# A minibinder against an unannotated actinomycete protein

The surface covered by the binder ran from an exposed strand edge and a helix near the target's N-terminus, across neighbouring strands and loops, to its C-terminal helix. Much of it was hydrophobic, with charged side chains scattered around it. The target was an unannotated protein from Actinomycetes, possibly a single domain of it, and the binder had 90 residues.

Target sequence: MMPILNALTDDSPMLILEPTAGQGQSLVKRLEDLENYLKALEYHPKVGICLDTCHVFAAGHDIAKKGGMKETLDLLVEVAGAERIQLIHANDSMDVCGALKDRHQNIGDGFIGVDPFKELLKHPAVKNAPLILETPGMEPEHGKEVALLKGLRG

Starting binder: MSKNMKKAIKLANEIKDILSDIDGDFGEVYKNEFLDKDDDKYYVFQVYNVDYDVDEIGLYEEVGKKKIKDFDLIIDLSSYGILTFVFRRR

Co-folded model of the target and the binder:
């Protein structure tokens, strides 16, 4: 039993698992691996998932191809359940799919491109989850990217 | 500024103070611009320069003691040393 489970109560925050880009000796890279960690956390109702688009791309999930974002989200739903998807980090990538590097790029300027984010924003499993940017730059750049993403959603 | 936003900002700073007491001094709470809906459902804040060796168990226990009523809380610590607070209205 993982010690953190004793701290998870009705009054505690949710514990968020965020699969990494796979750099170094990371424990969770591929979405398929989440099942083992959910088991170790006893599928506690206070455990949720954050999906970072740069991380899954770096780990080898080819969200850049047409339909690839949908396939990746469908896999996450199969492994974890839609109700556990609590937060989305929307980041493009400075590196190619599978590079195991966590270098975020502004939406549309990296190897993922704009179209996969359109697929993301329309997917039923994540359309009600909060989505934030961790892309380079400060307020002016994020404001433009928020406007871009809102336009893609329609 | 809405009453819910004011409550969320106050709570975010209180949680940052708990974190500082556990793991030392960190950056200021920054309100994050997020994409989801333009409604009064979510309030998102980030703290930068967070140490990777954060005592998560201690943080979760101390935050639980606050018995926050108005929000469900998500805490997410990324590998970049960024702590994200998502306050979701109940």
């Amino acid at each position: 039993m993982m010690p953190i489970l004793n701290a998870l109560t009705d009054d505690s925050p949710m514990l968020i698992l965020e699969p990494t880009a796979g750099q170094g000796q990371s424990l969770v890279k591929r979405l398929e691996d989440l099942e083992n960690y959910l088991k170790a956390l006893e599928y506690h109702p206070k455990v949720g998932i954050c999906l970072d688009t740069c991380h899954v791309f770096a780990a080898g999930h080819d969200i850049a191809k047409k339909g690839g974002m949908k396939e990746t989200l469908d896999l996450l739903v199969e492994v974890a359940g839609a109700e556990r998807i609590q937060l989305i980090h929307a980041n493009d990538s400075m590196d190619v799919c599978g590079a195991l590097k966590d270098r975020h790029q502004n939406i549309g300027d990296g190897f993922i491109g704009v179209d996969p984010f359109k697929e993301l924003l329309k997917h039923p499993a994540v359309k009600n989850a909060p989505l934030i940017l961790e892309t380079p730059g400060m307020e002016p750049e994020h404001g433009k990217e928020v406007a871009l993403l809102k336009g893609l959603r329609g | 500024m809405s009453k819910n936003m004011k409550k969320a900002i106050k709570l975010a700073n209180e949680i940052k103070d708990i974190l500082s007491d556990i793991d030392g001094d960190f950056g200021e709470v920054y309100k994050n611009e997020f994409l989801d809906k333009d409604d009064d459902k979510y309030y998102v804040f980030q703290v930068y320069n967070v140490d990777y060796d954060v005592d998560e168990i201690g943080l979760y226990e101390e935050v639980g003691k606050k018995k926050i009523k108005d929000f469900d809380l998500i805490i997410d610590l990324s590998s970049y040393g960024i702590l994200t607070f998502v306050f979701r209205r109940r």

All structures and outcomes here were computed by a prediction model, and real binding may differ. Each mutant was built on, and compared with, the best design up to that point, called the baseline.

## The binder's loops and their neighbouring strands

The Y80R mutant's predicted affinity stayed about level with the baseline. Binder Tyr80, in a loop, had rested against target Asp102 and His104 and hydrogen-bonded to the Asp102 backbone. Arginine kept that bond and the His104 contact and added a salt bridge to Asp102. The charges were complementary, but with no clear gain the substitution was set aside.

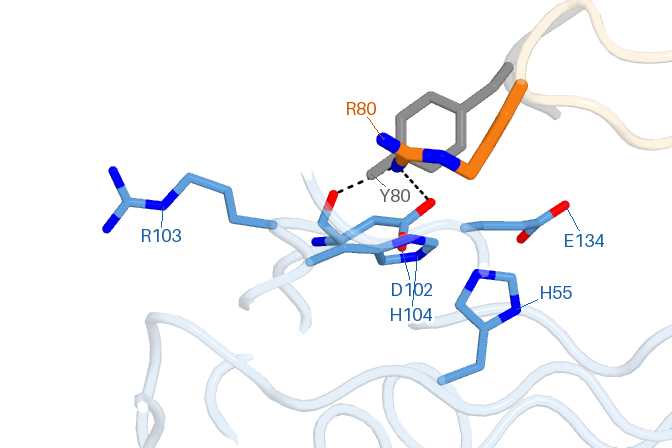
Y80R beside target Asp102 and His104, with the old side chain in gray, the new one in orange and target residues in blue. Throughout, dashed lines are the polar contacts of just the one model drawn; only those that persist from model to model count as bonds in the text.

Against the target, F34V was predicted to perform better than the baseline. Phe34, in the binder's long loop, had leaned on target Ile132, whereas valine sat against Pro130. Binder Asn32 took over at Ile132, and binder Gln46 gained a hydrogen bond to target Glu134. The compact side chain may have let the loop settle more snugly. This mutant became the baseline.

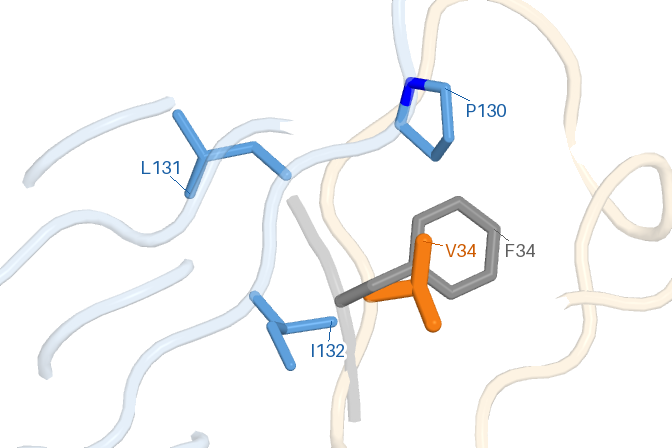
F34V with target Pro130, Leu131 and Ile132.

For Y42F, the predicted result was no change in binding. On the binder's first strand, either ring lay against target Pro130. The tyrosine hydroxyl had no steady partner in this baseline, which may explain why it was dispensable. Tyr42 stayed.

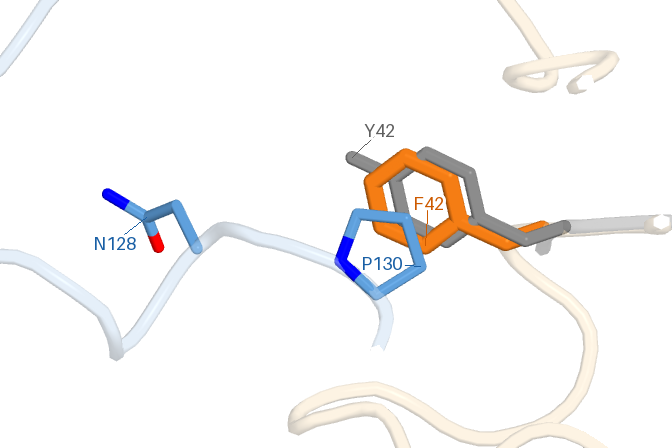
Y42F near target Asn128 and Pro130.

The computed affinity of R88K roughly matched the baseline too. Arg88, on the binder's third strand, had hydrogen-bonded to target Gln86, while lysine found no lasting partner. That bond apparently mattered little, at least with a long, positive side chain still in place. Arg88 was retained.

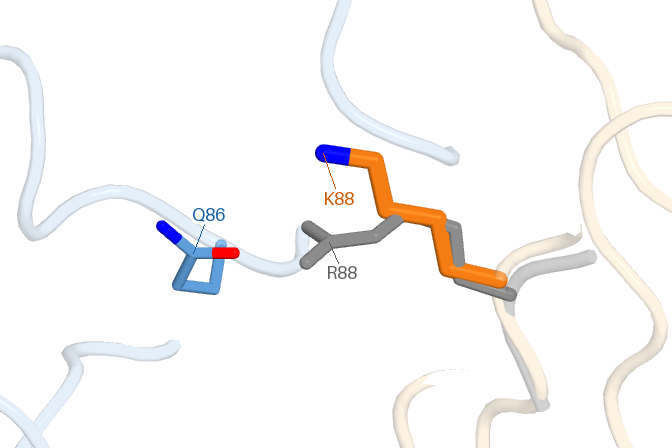
R88K beside target Gln86.

## The second strand and second helix

D76H was predicted to perform far worse than the baseline. Asp76, on the binder's second strand, had touched target Ile16 and Glu18, close to the latter's like charge. Histidine removed that repulsion, hydrogen-bonded to Glu18 and reached target Leu87. However, the backbone hydrogen bond from binder Ile75 to target Ile16 disappeared, as did the Asn32 and Gln46 contacts that had come with F34V. The bulkier ring may have disturbed the pairing of the strands.

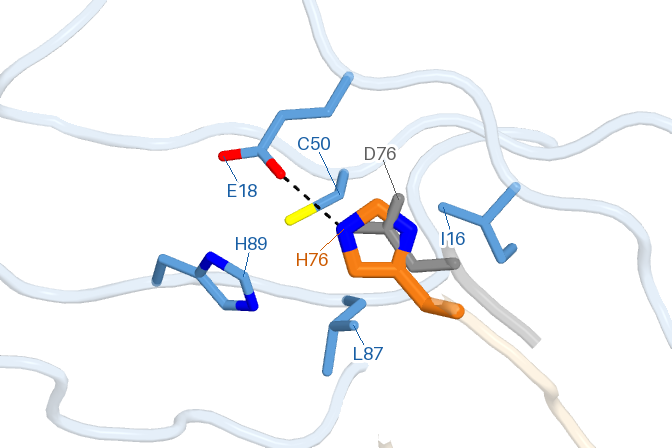
D76H among target Ile16, Glu18, Leu87 and His89.

For Y60L+E61R+D76N, the model predicted much weaker binding. Tyr60, on the binder's second helix, had covered target Ile4, Leu8, Pro13, Met14 and Leu15 and hydrogen-bonded to the Met14 backbone. Leucine lost Ile4 and Met14, including the bond. Binder Arg61, like the glutamate before it, only grazed the target, while Asn76 hydrogen-bonded to target Glu18. The binder shifted and lost the backbone bond between its Leu35 and target Leu131. No single substitution could be blamed.

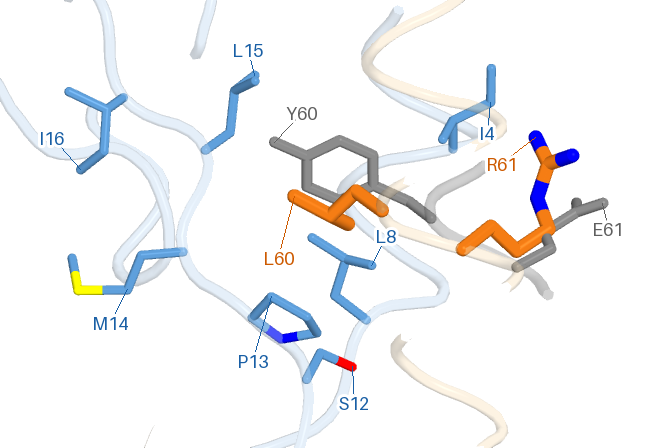
Y60L and E61R with target Ile4, Leu8, Pro13, Met14 and Leu15.

## The long loop and the target's C-terminal region

The predicted affinity of D36S+K37Y+Y80R rose above the baseline. Binder Asp36 and Lys37 had only brushed the target. Ser36 made a backbone hydrogen bond to target Arg153, and Tyr37 lay against target Lys127 and Arg153 while bonding to the Leu121 backbone. An aromatic ring suits such long, basic side chains, which would tend to repel lysine.

Binder Tyr80 had no steady contact in this baseline, whereas Arg80 formed a salt bridge with target Asp102 and a hydrogen bond with His104. Y80R alone had been neutral in the starting design, so the credit could not be apportioned. All three substitutions were carried forward as the new baseline.

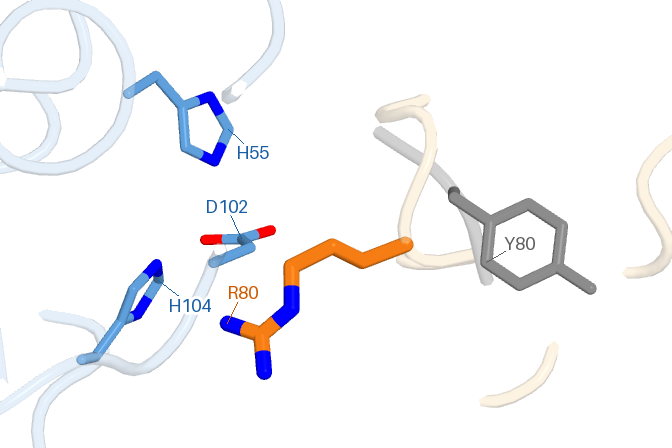
Y80R with target His55, Asp102 and His104.

## The hydrophobic patch and the flanking loops

K31P+Y60V+D76N was predicted to perform worse than the baseline. Binder Lys31 had skimmed target Glu139, and proline made no stable contact. Val60 reached only Leu8 and Pro13 of the target's hydrophobic patch and could not bond to the Met14 backbone. Asn76 hydrogen-bonded to target Glu18 and His89, but binder Tyr30 let go of target Met138 and His142. The new polar bonds apparently did not cover the combined losses.

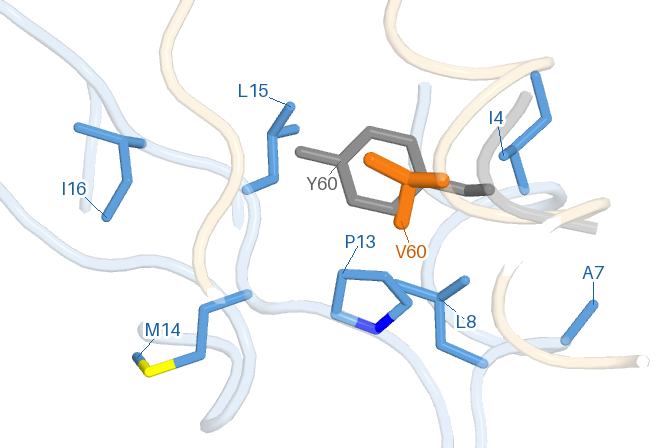
Y60V facing target Ile4, Leu8, Pro13, Met14 and Leu15.

With E33S+Y60N+R80S, binding was expected to be far weaker. Binder Glu33 had lain along target His142, Gly143 and Val146, near the like-charged Glu139. Serine hydrogen-bonded to His142 and, backbone to backbone, to target Leu133. However, binder Asn60 scarcely reached target Pro13, and Ser80 gave up Asp102 and His104. The binder moved, plausibly because two separate footholds had gone at once.

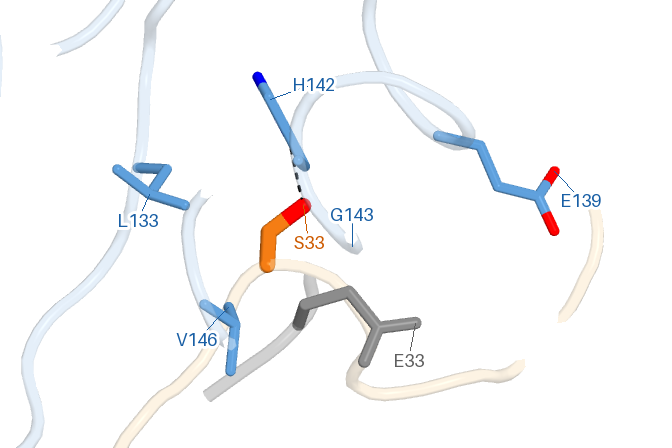
E33S with target Leu133, Glu139, His142 and Val146.

The modelled affinity of V34Q+Y42S+I74R fell far below the baseline. Binder Val34 and Tyr42 had both rested on target Pro130, and in this baseline Tyr42 also bonded to the Asn128 backbone. Gln34 made only glancing contacts and Ser42 no steady ones. On the second strand, Arg74 kept isoleucine's contacts with target Met14, Ile16 and Gln86, adding a hydrogen bond to Gln86. Losing the nonpolar cover over Pro130 was a plausible cause, though it was not isolated.

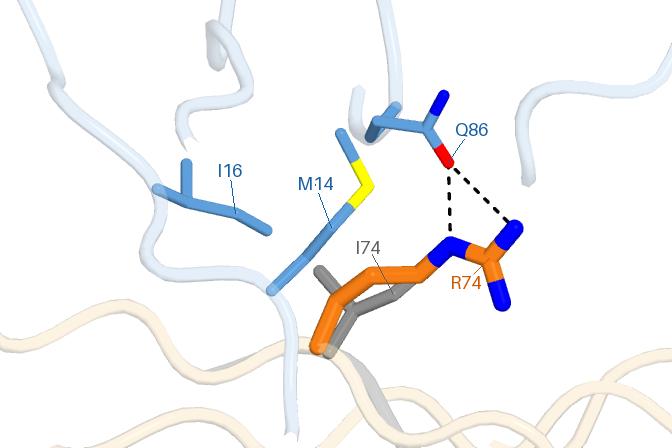
I74R against target Met14, Ile16 and Gln86.

G64R+R80Y+T84V was expected to do worse than the baseline. Arg64, replacing a barely engaged glycine in the binder's second helix, gained contact with target Pro13. Tyr80, however, held neither target Asp102 nor His104, and Val84, on the third strand, only brushed target Leu87, where threonine had nestled. Either loss could have contributed.

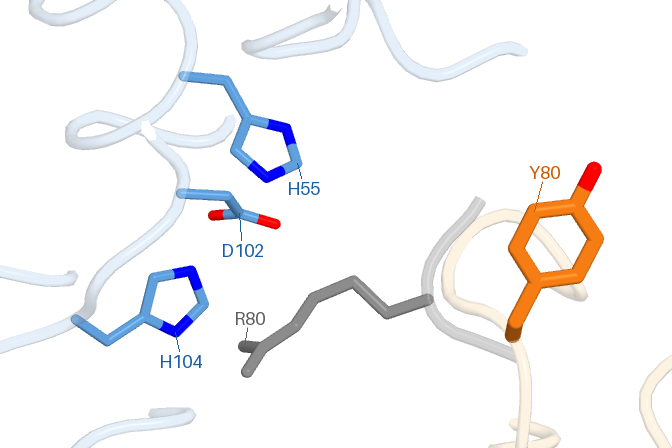
R80Y near target His55, Asp102 and His104.

## The strand edge and the Pro130 surface

For L73V, predicted binding was essentially unchanged. Like leucine, valine on the binder's second strand touched target Pro13 and kept the main-chain hydrogen bond with Met14. That bond does not involve the side chain, so a smaller hydrophobic residue seemed sufficient. Leu73 remained.

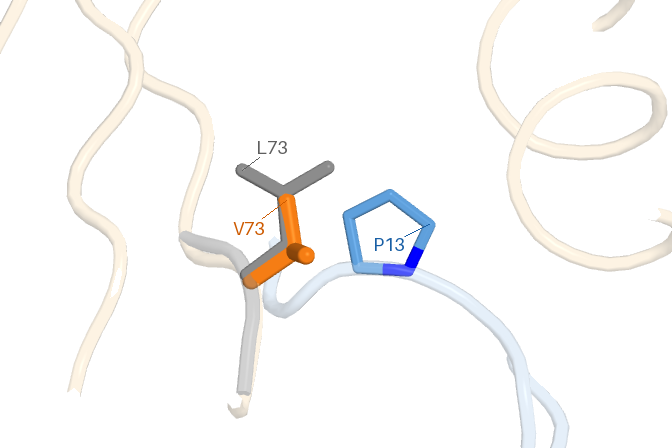
L73V beside target Pro13.

The computed affinity of V34A+I74R+S79R dropped below the baseline. Binder Ala34 only skimmed target Pro130, where valine had sat firmly. Arg74 added hydrogen bonds to the side chain and backbone of target Gln86, and Arg79, like serine, hardly reached target Thr20. Binder Tyr30 again lost target Met138 and His142. A loosened long loop may have outweighed the new bonds, but the substitutions were not separated.

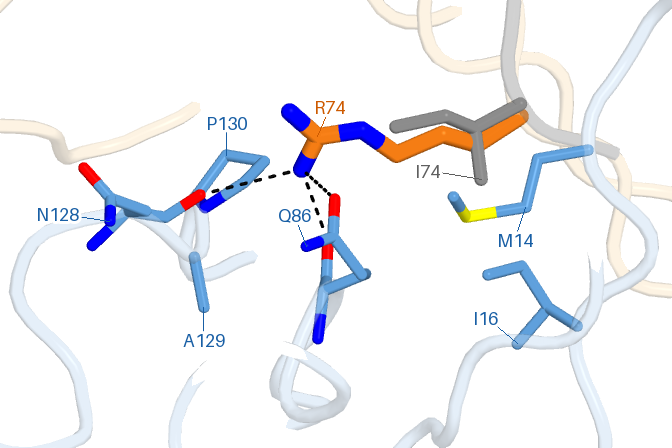
I74R with target Met14, Ile16, Gln86 and Pro130.

S36N was predicted to underperform the baseline. Binder residue 36 kept its backbone hydrogen bond to target Arg153, so the local contacts did not explain the result. Farther away, binder Tyr60 lost its hold on target Met14, hinting at a small change in how the binder sat.

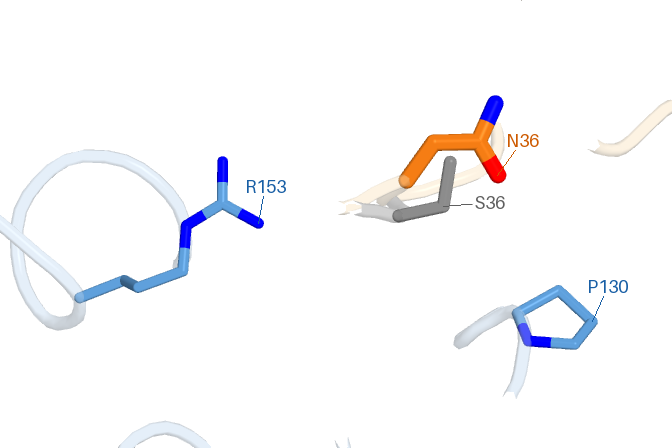
S36N near target Pro130 and Arg153.

For Y60F, the predicted outcome was weaker binding. Phenylalanine covered the same hydrophobic patch as binder Tyr60 but lacked the hydroxyl that bonded to the target's Met14 backbone. Binder Ile57 and Val63 also lost target Pro3 and Pro13, respectively, and binder Lys67 lost its salt bridge to target Asp11. The hydroxyl may therefore have helped position the whole helix.

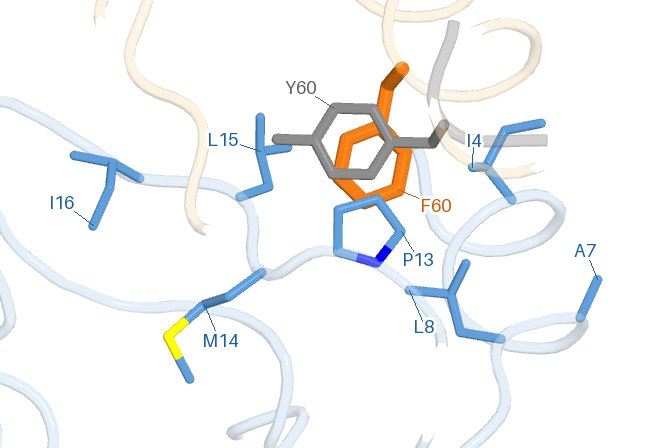
Y60F over target Ile4, Leu8, Pro13, Met14 and Leu15.

The modelled affinity of V34M fell below the baseline. Methionine brushed target Pro130, Leu131, Ile132 and Val146 without settling on any, and binder Tyr30 lost target Met138 and His142. Together with the phenylalanine, glutamine and alanine results, this suggested that the site preferred valine's short, branched shape to hydrophobicity alone.

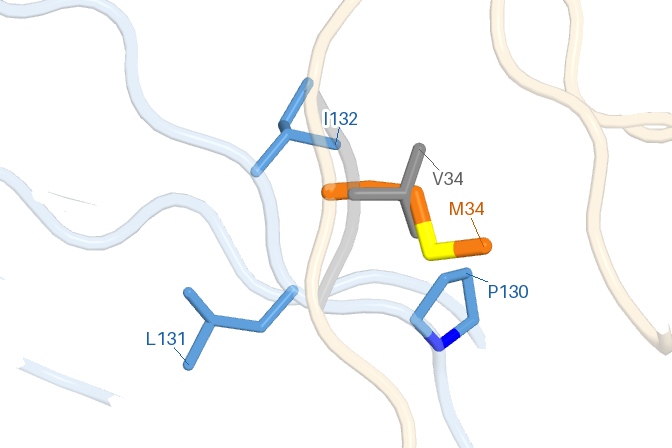
V34M with target Pro130, Leu131 and Ile132.

## The third strand and second helix

R88N was predicted to perform far worse than the baseline. Binder Asn88 lost the hydrogen bond to target Gln86, but lysine had lost it too without penalty in an earlier baseline, so that was a poor explanation. Length or positive charge may have mattered instead. Binder Tyr30 and Asn32 also released target His142 and Ile132, respectively, for no evident local reason.

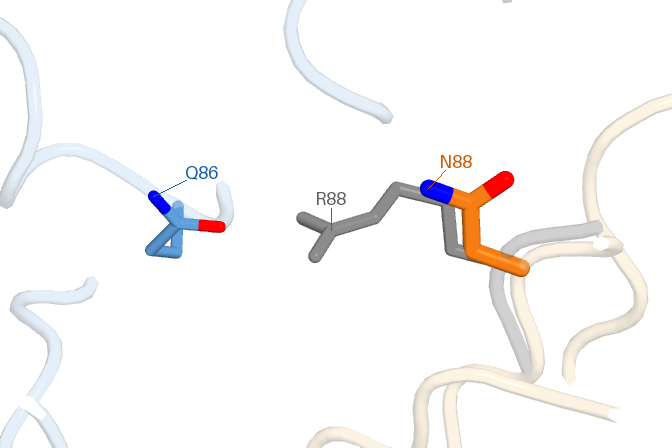
R88N beside target Gln86.

With Y60H, binding was expected to stay about the same. Binder His60 touched only target Pro13 and Leu15 with its smaller ring, yet preserved the hydrogen bond to the Met14 backbone. Set against phenylalanine, which kept the coverage but lost the bond, this suggested that the bond counted for more than the breadth of contact. Tyr60 was kept.

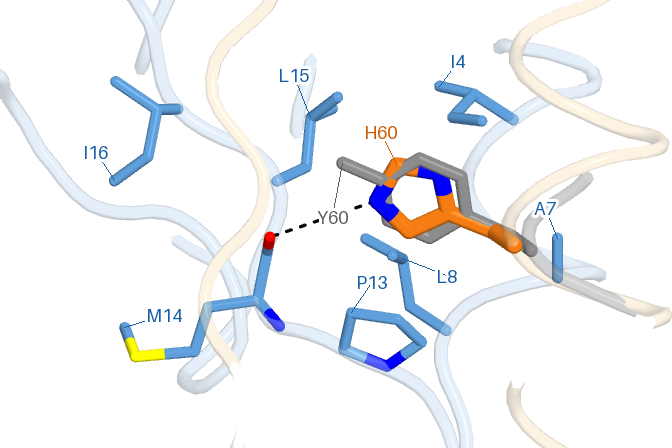
Y60H facing target Pro13, Met14 and Leu15.

## The interface as a whole

The best design carried F34V+D36S+K37Y+Y80R. It was predicted to bind far better than the starting binder, and its interface was modelled with confidence.

Final binder: MSKNMKKAIKLANEIKDILSDIDGDFGEVYKNEVLSYDDDKYYVFQVYNVDYDVDEIGLYEEVGKKKIKDFDLIIDLSSRGILTFVFRRR

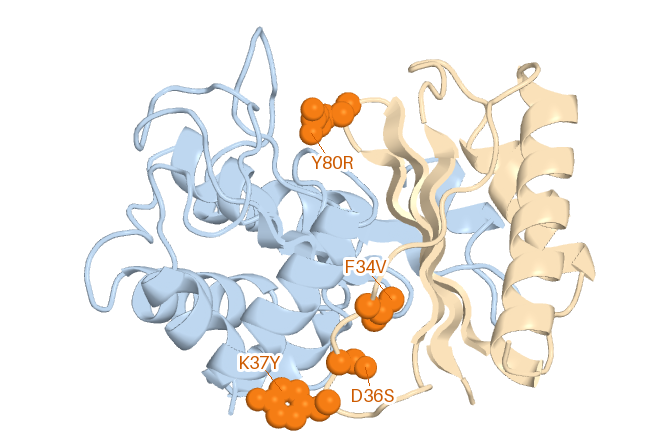
The final complex, with the target in pale blue, the binder in pale orange and side chains that differ from the start as orange spheres.

The predictions favored a binder that paired its residues 73 and 75 with the target's backbone at Met14 and Ile16, with leucine or valine acceptable at 73. Binder position 60 did best with a ring able to hydrogen-bond to Met14, either tyrosine or histidine. Over target Pro130, the preference was valine at binder position 34 and an aromatic ring at 42. Beside them, binder Leu35 bonded to the target's Leu131 backbone, and the loss of binder Tyr30's contact with target His142 repeatedly accompanied weaker predicted binding.

Around this core, the predictions favored binder Ser36 and Tyr37 near target Arg153 and binder Arg80 at target Asp102, although these helped only as a tested set. A long, basic side chain seemed safest at binder position 88. The substitutions to avoid in the binder were larger residues at 34, phenylalanine at 60, histidine at 76, and asparagine at 36 or 88. Relieving the like-charge pairs at binder Glu33 and Asp76 never gave a better mutant, and extra hydrogen bonds did not appear to repay lost packing or disturbed strand pairing.